# Nanobody Variants Against a Paenibacillus Thioredoxin Family Protein

The target is a thioredoxin family protein from Paenibacillus.

Target sequence: MSGPMTDVAEQELIRRRWSGEAPFAVYFYTPWCGTCRYGEKMLTVVRAMAPDAAMFKANVNFMPAVVQDWKIESVPCLAFVEEKRVTEKVYTMRSVEFLLERVRARLGM

Starting nanobody (VHH), numbered sequentially along the chain: QVQLVESGGGLVQAGGSLRLSCAASGFTLPVYEMAWYRQAPGKQRELVAAIKDPRNILYADFVKGRFTISRGNAKNTVYLQMNSLSVEDTAVYYCATLPERPDGSVTIYWGQGTQVTVSS

The two are predicted to dock like this:
Amino acid sequence: MSGPMTDVAEQELIRRRWSGEAPFAVYFYTPWCGTCRYGEKMLTVVRAMAPDAAMFKANVNFMPAVVQDWKIESVPCLAFVEEKRVTEKVYTMRSVEFLLERVRARLGM
Amino acid sequence: QVQLVESGGGLVQAGGSLRLSCAASGFTLPVYEMAWYRQAPGKQRELVAAIKDPRNILYADFVKGRFTISRGNAKNTVYLQMNSLSVEDTAVYYCATLPERPDGSVTIYWGQGTQVTVSS
């Protein structure tokens, strides 16, 4: 999983959440957000260190229902979904070490 | 107080054209991103197009070159030129704005919607 994060559509996020299959994380962004680009670079490093973690990115422009239902208040946002619940939303990326710890804690890596 | 004023909806025959307009007011900072969304009966609201500036535009795949989003000179006005309309384009069309703030926060402000009805 060394390539770029997979950009996912709104219906796929809804399907994955309600399937309850496996925990995953979603990086919410807009394409014109500078801090979003910085956070994505940090998550590229995190993904290299936790390659089995299910991590996706989602352009909030295409998902108004998810933004409202998951209560996404700003971008960037790294949101974690476990057992059909949005269990954590991280708005401040802080560091690669911090993000890696959250990913391992929430996704069982 | 943020206000979005939409206009230009109506009834049009299939193959025809409409131009939607929306003006946003009540913002104290530049509005970087404006968009059109639509919602057909029984369906989820979906993006049609979003624009920051003429070089930074997003279109939904179903648009397929038929619609063009643009901004007025004041930057708080957005237009949607809709050509080659079909019955599947019948929906309430909503103007939206996503003001960029220094802390990266996102707030979607919605207009009241304008009905577009395409007859066969």
């Amino acid at each position: 999983m060394s390539g770029p994060m997979t950009d996912v559509a709104e219906q796929e996020l809804i399907r994955r959440r309600w399937s309850g299959e496996a925990p995953f994380a979603v990086y919410f962004y807009t394409p014109w957000c500078g801090t979003c680009r910085y956070g994505e670079k940090m998550l590229t490093v995190v993904r290299a260190m936790a390659p089995d973690a299910a991590m996706f990115k989602a352009n909030v422009n295409f998902m108004p229902a998810v933004v409202q239902d998951w209560k996404i208040e700003s971008v960037p946002c790294l949101a974690f979904v476990e057992e059909k619940r949005v269990t954590e939303k991280v708005y401040t990326m802080r560091s690669v070490e911090f993000l890696l710890e959250r990913v391992r804690a929430r996704l069982g890596m | 107080q943020v206000q979005l004023v939409e206009s230009g909806g109506g009834l049009v025959q299939a193959g025809g054209s409409l131009r939607l307009s929306c003006a946003a007011s009540g913002f104290t900072l530049p509005v970087y991103e404006m968009a059109w969304y639509r919602q057909a009966p029984g369906k989820q609201r979906e993006l049609v197009a979003a624009i920051k500036d003429p070089r930074n535009i997003l279109y939904a795949d179903f648009v397929k070159g038929r619609f063009t989003i643009s901004r007025g000179n004041a930057k708080n006005t957005v237009y949607l030129q809709m050509n080659s309309l079909s019955v599947e384009d019948t929906a309430v069309y909503y103007c939206a704005t996503l003001p960029e703030r220094p802390d990266g926060s996102v707030t979607i402000y919605w207009g009241q919607g304008t009905q577009v009805t395409v007859s066969s």

All structures and binding effects described here are computed predictions, not measurements.

## CDR1 and CDR2 around target W32

The first mutant replaces I with W at position 51 in CDR2, and it is predicted to bind more loosely than the starting design, which remains the baseline. I51 only grazes target W32, and W51 finds no stable partner. Binder I108 gains contact with target V60, but L47 and L58 lose theirs with target N61, so the bulky ring may disturb its neighbors.

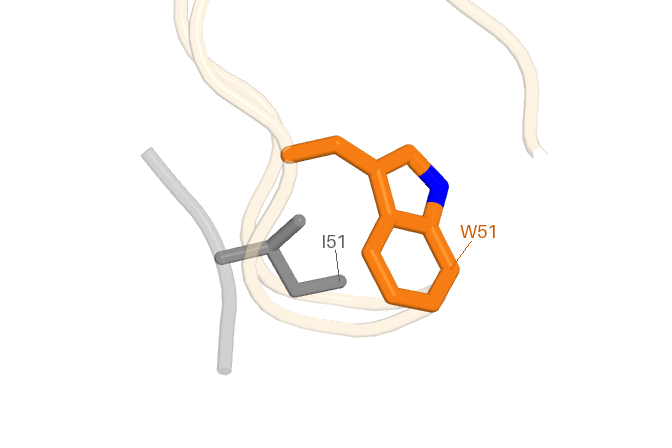
I to W at position 51, with the old side chain gray and the new one orange; target residues, blue in close-ups, are too distant to appear here. Each close-up shows one of several predicted models, with close polar atoms joined by dashes; the text counts only contacts that most of the models share.

The binder with Y to I at position 32 in CDR1 is predicted to outbind the baseline. Y32 has no lasting contact with the target, whereas I32 rests against target W32. A compact, branched hydrocarbon probably fits beside that indole ring better than a phenol does. This mutant becomes the baseline.

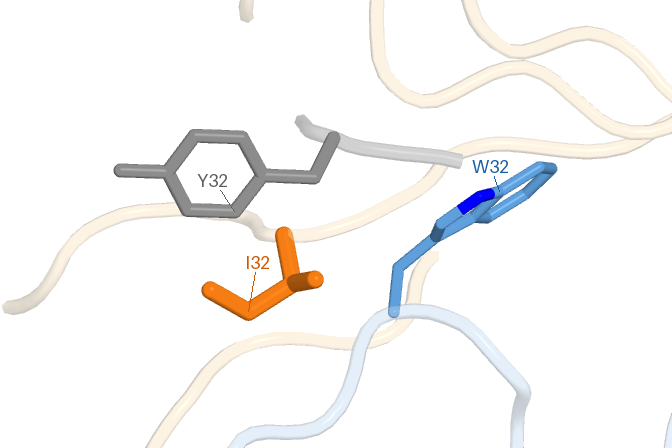
Y to I at binder position 32, beside target W32.

Following E to M at position 33 in CDR1 and A to R at position 50 in CDR2, predicted affinity falls sharply from the baseline. E33 lies against target W32 and hydrogen-bonds to target N61, while A50 skims both. The mutant cannot be placed reliably on the target, so its contacts are unknown. Either the missing carboxylate or crowding by arginine could be responsible, and neither replacement is kept.

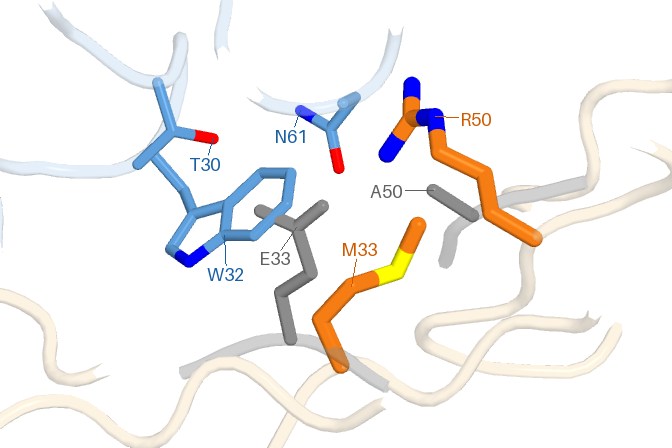
E to M at position 33 and A to R at position 50, with target T30, W32 and N61.

Within the binder, changing E to T at position 33 and K to V at position 52 in CDR2 greatly decreases predicted affinity. Both original side chains are long and lean on target W32. Again no trustworthy complex emerges. Short, branched residues may fail to reach the ring, and threonine may miss the hydrogen bond to target N61. The baseline stands.

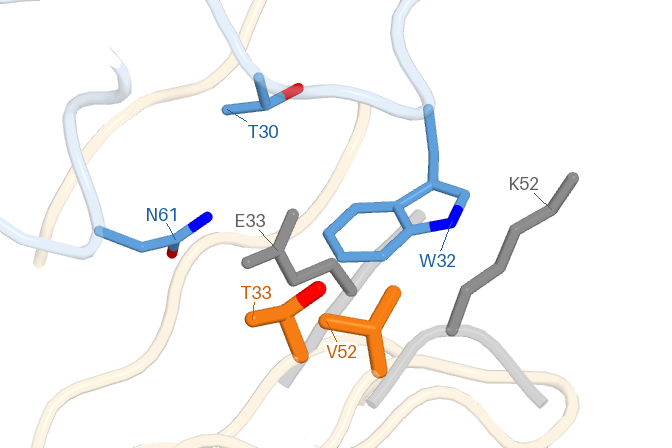
E to T at position 33 and K to V at position 52, with target T30, W32 and N61.

Where L to W at position 58 in CDR2 accompanies T to Y at position 107 in CDR3, modelled affinity slips, and the pair is dropped. L58 spans target W32, N61 and F62, but W58 holds only F62, and binder N56 loses its hydrogen bond to target W32. Y107 does settle against target S74, and hydrogen bonds form from binder E33 to target T30 and from binder I108 to target E73. These gains apparently cannot offset the losses.

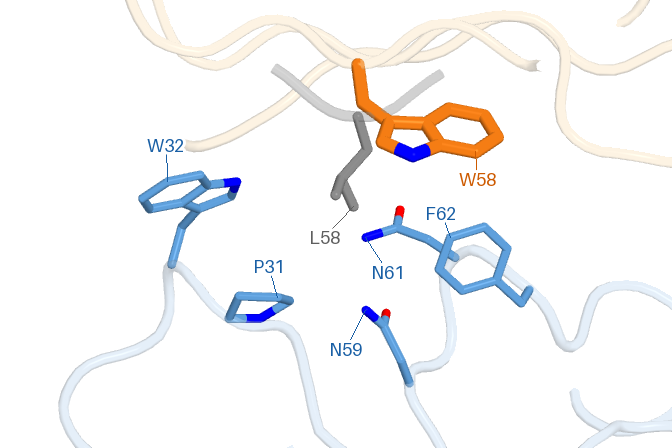
L to W at position 58, near target W32, N61 and F62.

## CDR3 along the target loop from E73 to P76

The next mutant carries S to G at position 105 and I to V at position 108, and it is predicted to bind about as tightly as the baseline. S105 brushes target T35, S74, V75 and P76, and glycine retains all but S74. Position 108 trades faint contact with target V60 and V67 for faint contact with E73. Little seems to be at stake in either exchange, and the baseline is unchanged.

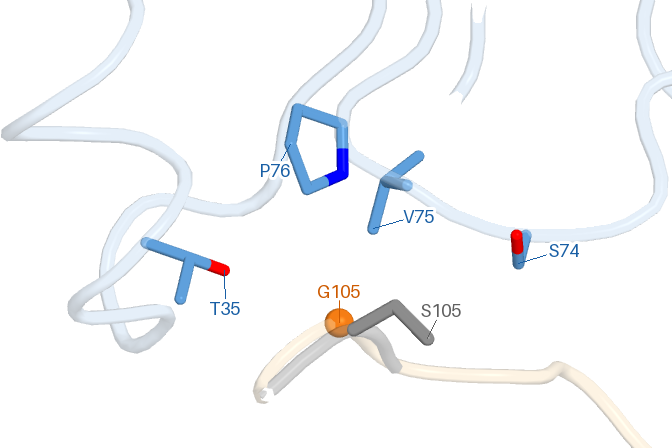
S to G at position 105, with target T35, S74, V75 and P76.

The binder with I to L at position 51 and V to I at position 106 is expected to roughly match the baseline. Position 51 stays at the fringe of target W32. V106, whose backbone pairs with target E73 in the starting design, instead pairs with target V75 in the baseline and touches target C33. I106 preserves this arrangement and adds packing against V75, with no clear net benefit for the pair. Neither replacement is carried forward.

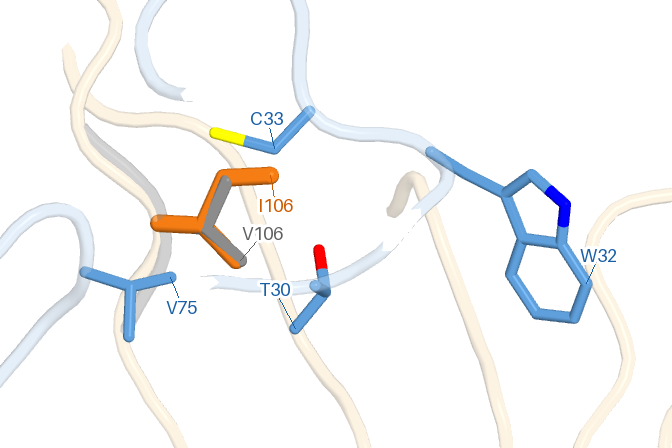
V to I at position 106, with target T30, W32, C33 and V75.

Following R to Q at position 101 and T to K at position 107, both in CDR3, predicted affinity increases, and this mutant becomes the baseline. Direct contacts do not explain the gain: neither residue at 101 engages the target, and K107, like threonine, only skims target E73 and S74. Lysine may attract the acidic E73 from a distance, although its effect is not isolated.

Elsewhere, binder E33 gains a hydrogen bond to target T30, binder A50 closes on target W32, and the I108 backbone pairs with that of target E73. Binder N56 loses its hydrogen bond to target W32.

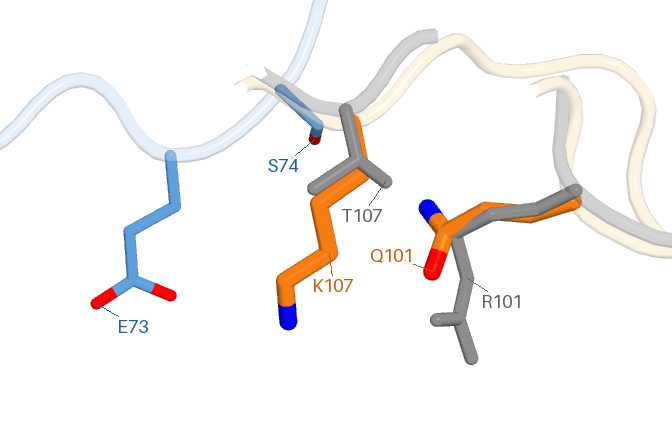
T to K at position 107 and R to Q at position 101, with target E73 and S74.

Changing Q back to R at position 101, together with I to L at position 108, decreases the binder's predicted affinity. R101 makes only glancing contact with target S74, while L108 loses the backbone hydrogen bond to target E73 and has no persistent contact left. Isoleucine branches at its beta carbon and favors an extended backbone, which may support that bond, but the reversal at 101 could also contribute. The baseline keeps Q101 and I108.

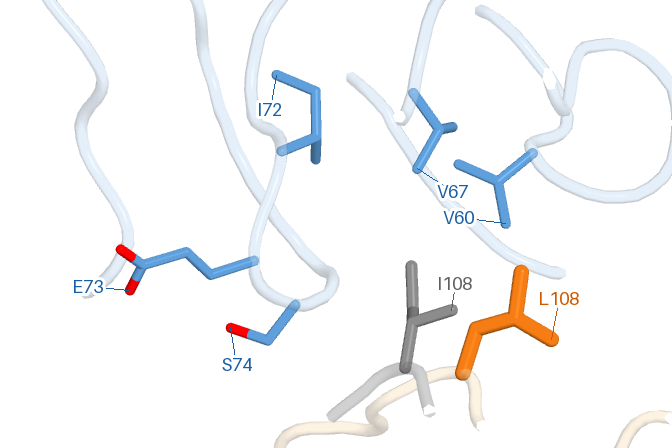
I to L at position 108, with target V60, V67, I72, E73 and S74.

## CDR2 and CDR3 around target T30 to T35

Where L to S at position 58 is combined with K to Y at position 107, computed affinity drops steeply. Leucine covers target W32, N61 and F62, whereas the small, polar serine scarcely reaches W32, and binder A50 also loses its packing on that ring. Y107 lies against target S74 and binder I108 against target V60, but these additions probably cannot replace the lost hydrophobic cover. Removing the lysine may add to the cost. The baseline is retained.

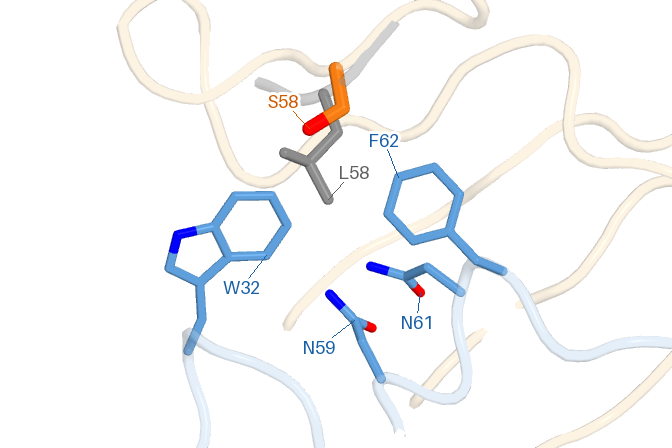
L to S at position 58, with target W32, N59, N61 and F62.

With N to L at position 56 in CDR2 and V to W at position 106, the resulting mutant is predicted to be a far looser binder than the baseline. L56 still sits against target W32. W106 keeps the backbone bond to target V75 and spreads across target T30, W32 and C33, while binder I32 loses contact with target W32. The large indole may compete with I32 for space, though position 56 could share the blame. Both replacements are discarded.

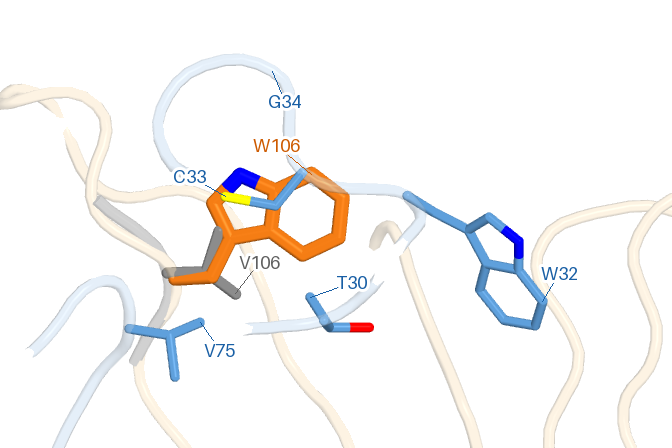
V to W at position 106, among target T30, W32, C33, G34 and V75.

The binder with G to T at position 104 and K to H at position 107 is predicted to underperform the baseline, which stays in place. T104 retains the backbone hydrogen bond to target T35 and also bonds to it through its side chain. H107 meets target S74, and binder I108 meets target V60. These added contacts do not explain the decline, which might reflect the loss of glycine's flexibility or lysine's charge.

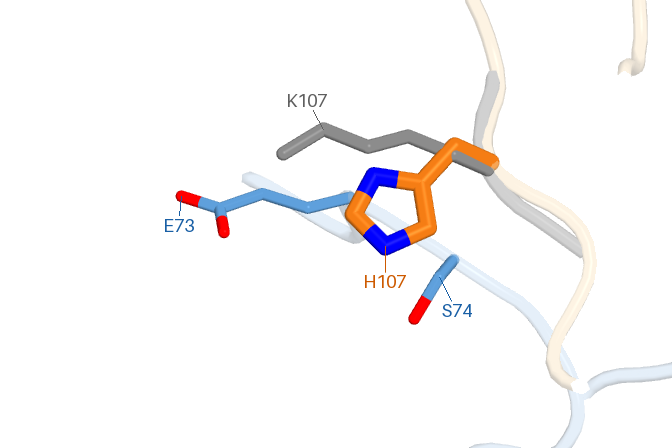
K to H at position 107, beside target E73 and S74.

## Binder positions 108, 106 and 33 and their partners

Following I to N at position 108, expected affinity decreases relative to the baseline. The backbone hydrogen bond to target E73 fades to a marginal contact. At target W32, binder N56 regains its hydrogen bond but I32 loses its packing. Because this replacement is made alone, it shows a preference for isoleucine over asparagine, perhaps because the branched, nonpolar side chain holds CDR3 in position. I108 is kept.

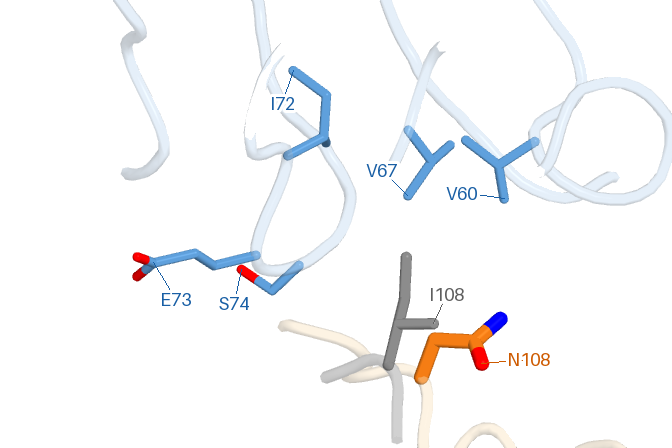
I to N at position 108, with target V60, V67, I72, E73 and S74.

Within the binder, the change of E to Y at position 33 with V to Q at position 106 greatly lowers predicted affinity. Y33 lies against target T30, W32 and N61, keeping the hydrogen bond to N61 but not the one to T30. Q106 retains valine's contacts and adds hydrogen bonds to target T30 and the W32 backbone. However, binder I32 parts from target W32, and binder L58 from target N61. The larger residues may make their contacts at the expense of the surrounding fit, and neither is adopted.

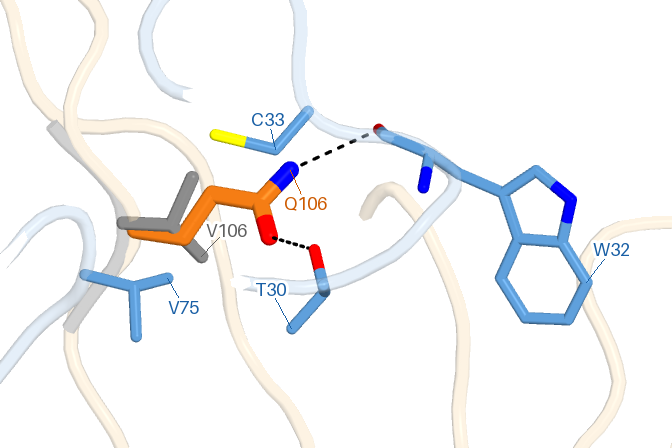
V to Q at position 106, with target T30, W32, C33 and V75.

Where I to V at position 51 is made with V to L at position 106, predicted affinity climbs, giving a new baseline. V51, like isoleucine, only brushes target W32. L106 maintains the contact with target C33 and the backbone bond to target V75, and now also packs against V75. Binder N56 recovers its hydrogen bond to target W32, and binder I108 contacts target S74.

Leucine plausibly suits this nonpolar patch. Yet I106 also reaches target V75 in a mutant that shows no gain, so leucine's particular shape, position 51 or the intervening CDR3 replacements may matter.

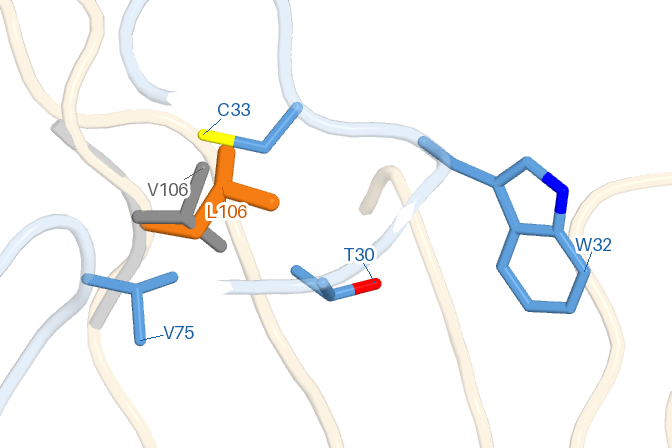
V to L at position 106, with target T30, W32, C33 and V75.

The mutant with E to L at position 33 and L to F at position 58 is predicted to bind much more loosely than the baseline and is set aside. L33 still touches target W32, but its hydrocarbon side chain cannot hydrogen-bond to target T30 or N61. F58, like W58 earlier, retains only target F62. The losses extend to neighbors: binder L47 leaves target N61, and target W32 loses both the packing of A50 and the hydrogen bond from N56.

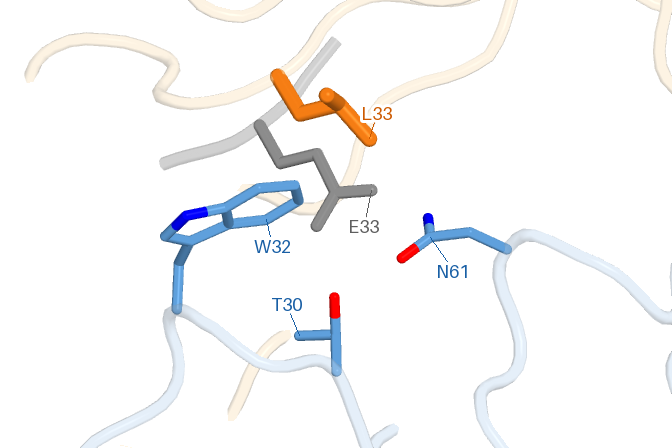
E to L at position 33, with target T30, W32 and N61.

## What the target wants from a binder

The best design overall carries Y to I at position 32, I to V at 51, R to Q at 101, V to L at 106 and T to K at 107. It is predicted to bind far better than the starting design, and its interface is modelled with confidence.

Final sequence: QVQLVESGGGLVQAGGSLRLSCAASGFTLPVIEMAWYRQAPGKQRELVAAVKDPRNILYADFVKGRFTISRGNAKNTVYLQMNSLSVEDTAVYYCATLPEQPDGSLKIYWGQGTQVTVSS

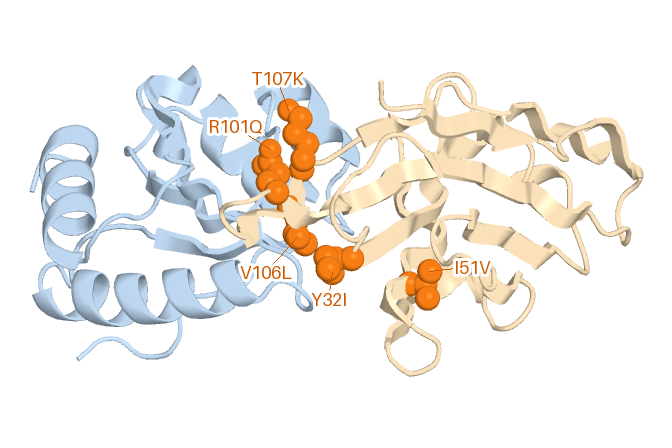
The whole final complex, with the target pale blue, the binder pale orange and the side chains that differ from the start as orange spheres.

The predictions favor a close-fitting enclosure for target W32, built from binder I32, E33, A50, K52, N56 and L58. Isoleucine at 32 is the only replacement shown to help on its own. Glutamate is favored at 33, where it combines packing with hydrogen bonds to target T30 and N61, and leucine at 58, where it bridges target W32, N61 and F62. Every mutant altering either position fares worse, although each also carries a second replacement.

In CDR3, the predictions favor backbone pairing with target V75 and E73, supported by medium-sized aliphatic side chains: leucine at 106 and isoleucine at 108. Binder G104 bonds through its backbone to target T35, and Q101 and K107 are favored as a pair. Framework residues Y37, Q44, R45, L47 and W110 complete the interface against target Q11, N61, F62, P64 and A65, but alternatives there are untested.

The replacements to avoid most clearly are tryptophan at 51 and asparagine at 108. Paired mutants also argue against aromatic residues at 58 or 107, serine at 58, and tryptophan or glutamine at 106. Added contacts generally fail to improve predicted binding when they come at the cost of existing packing around target W32.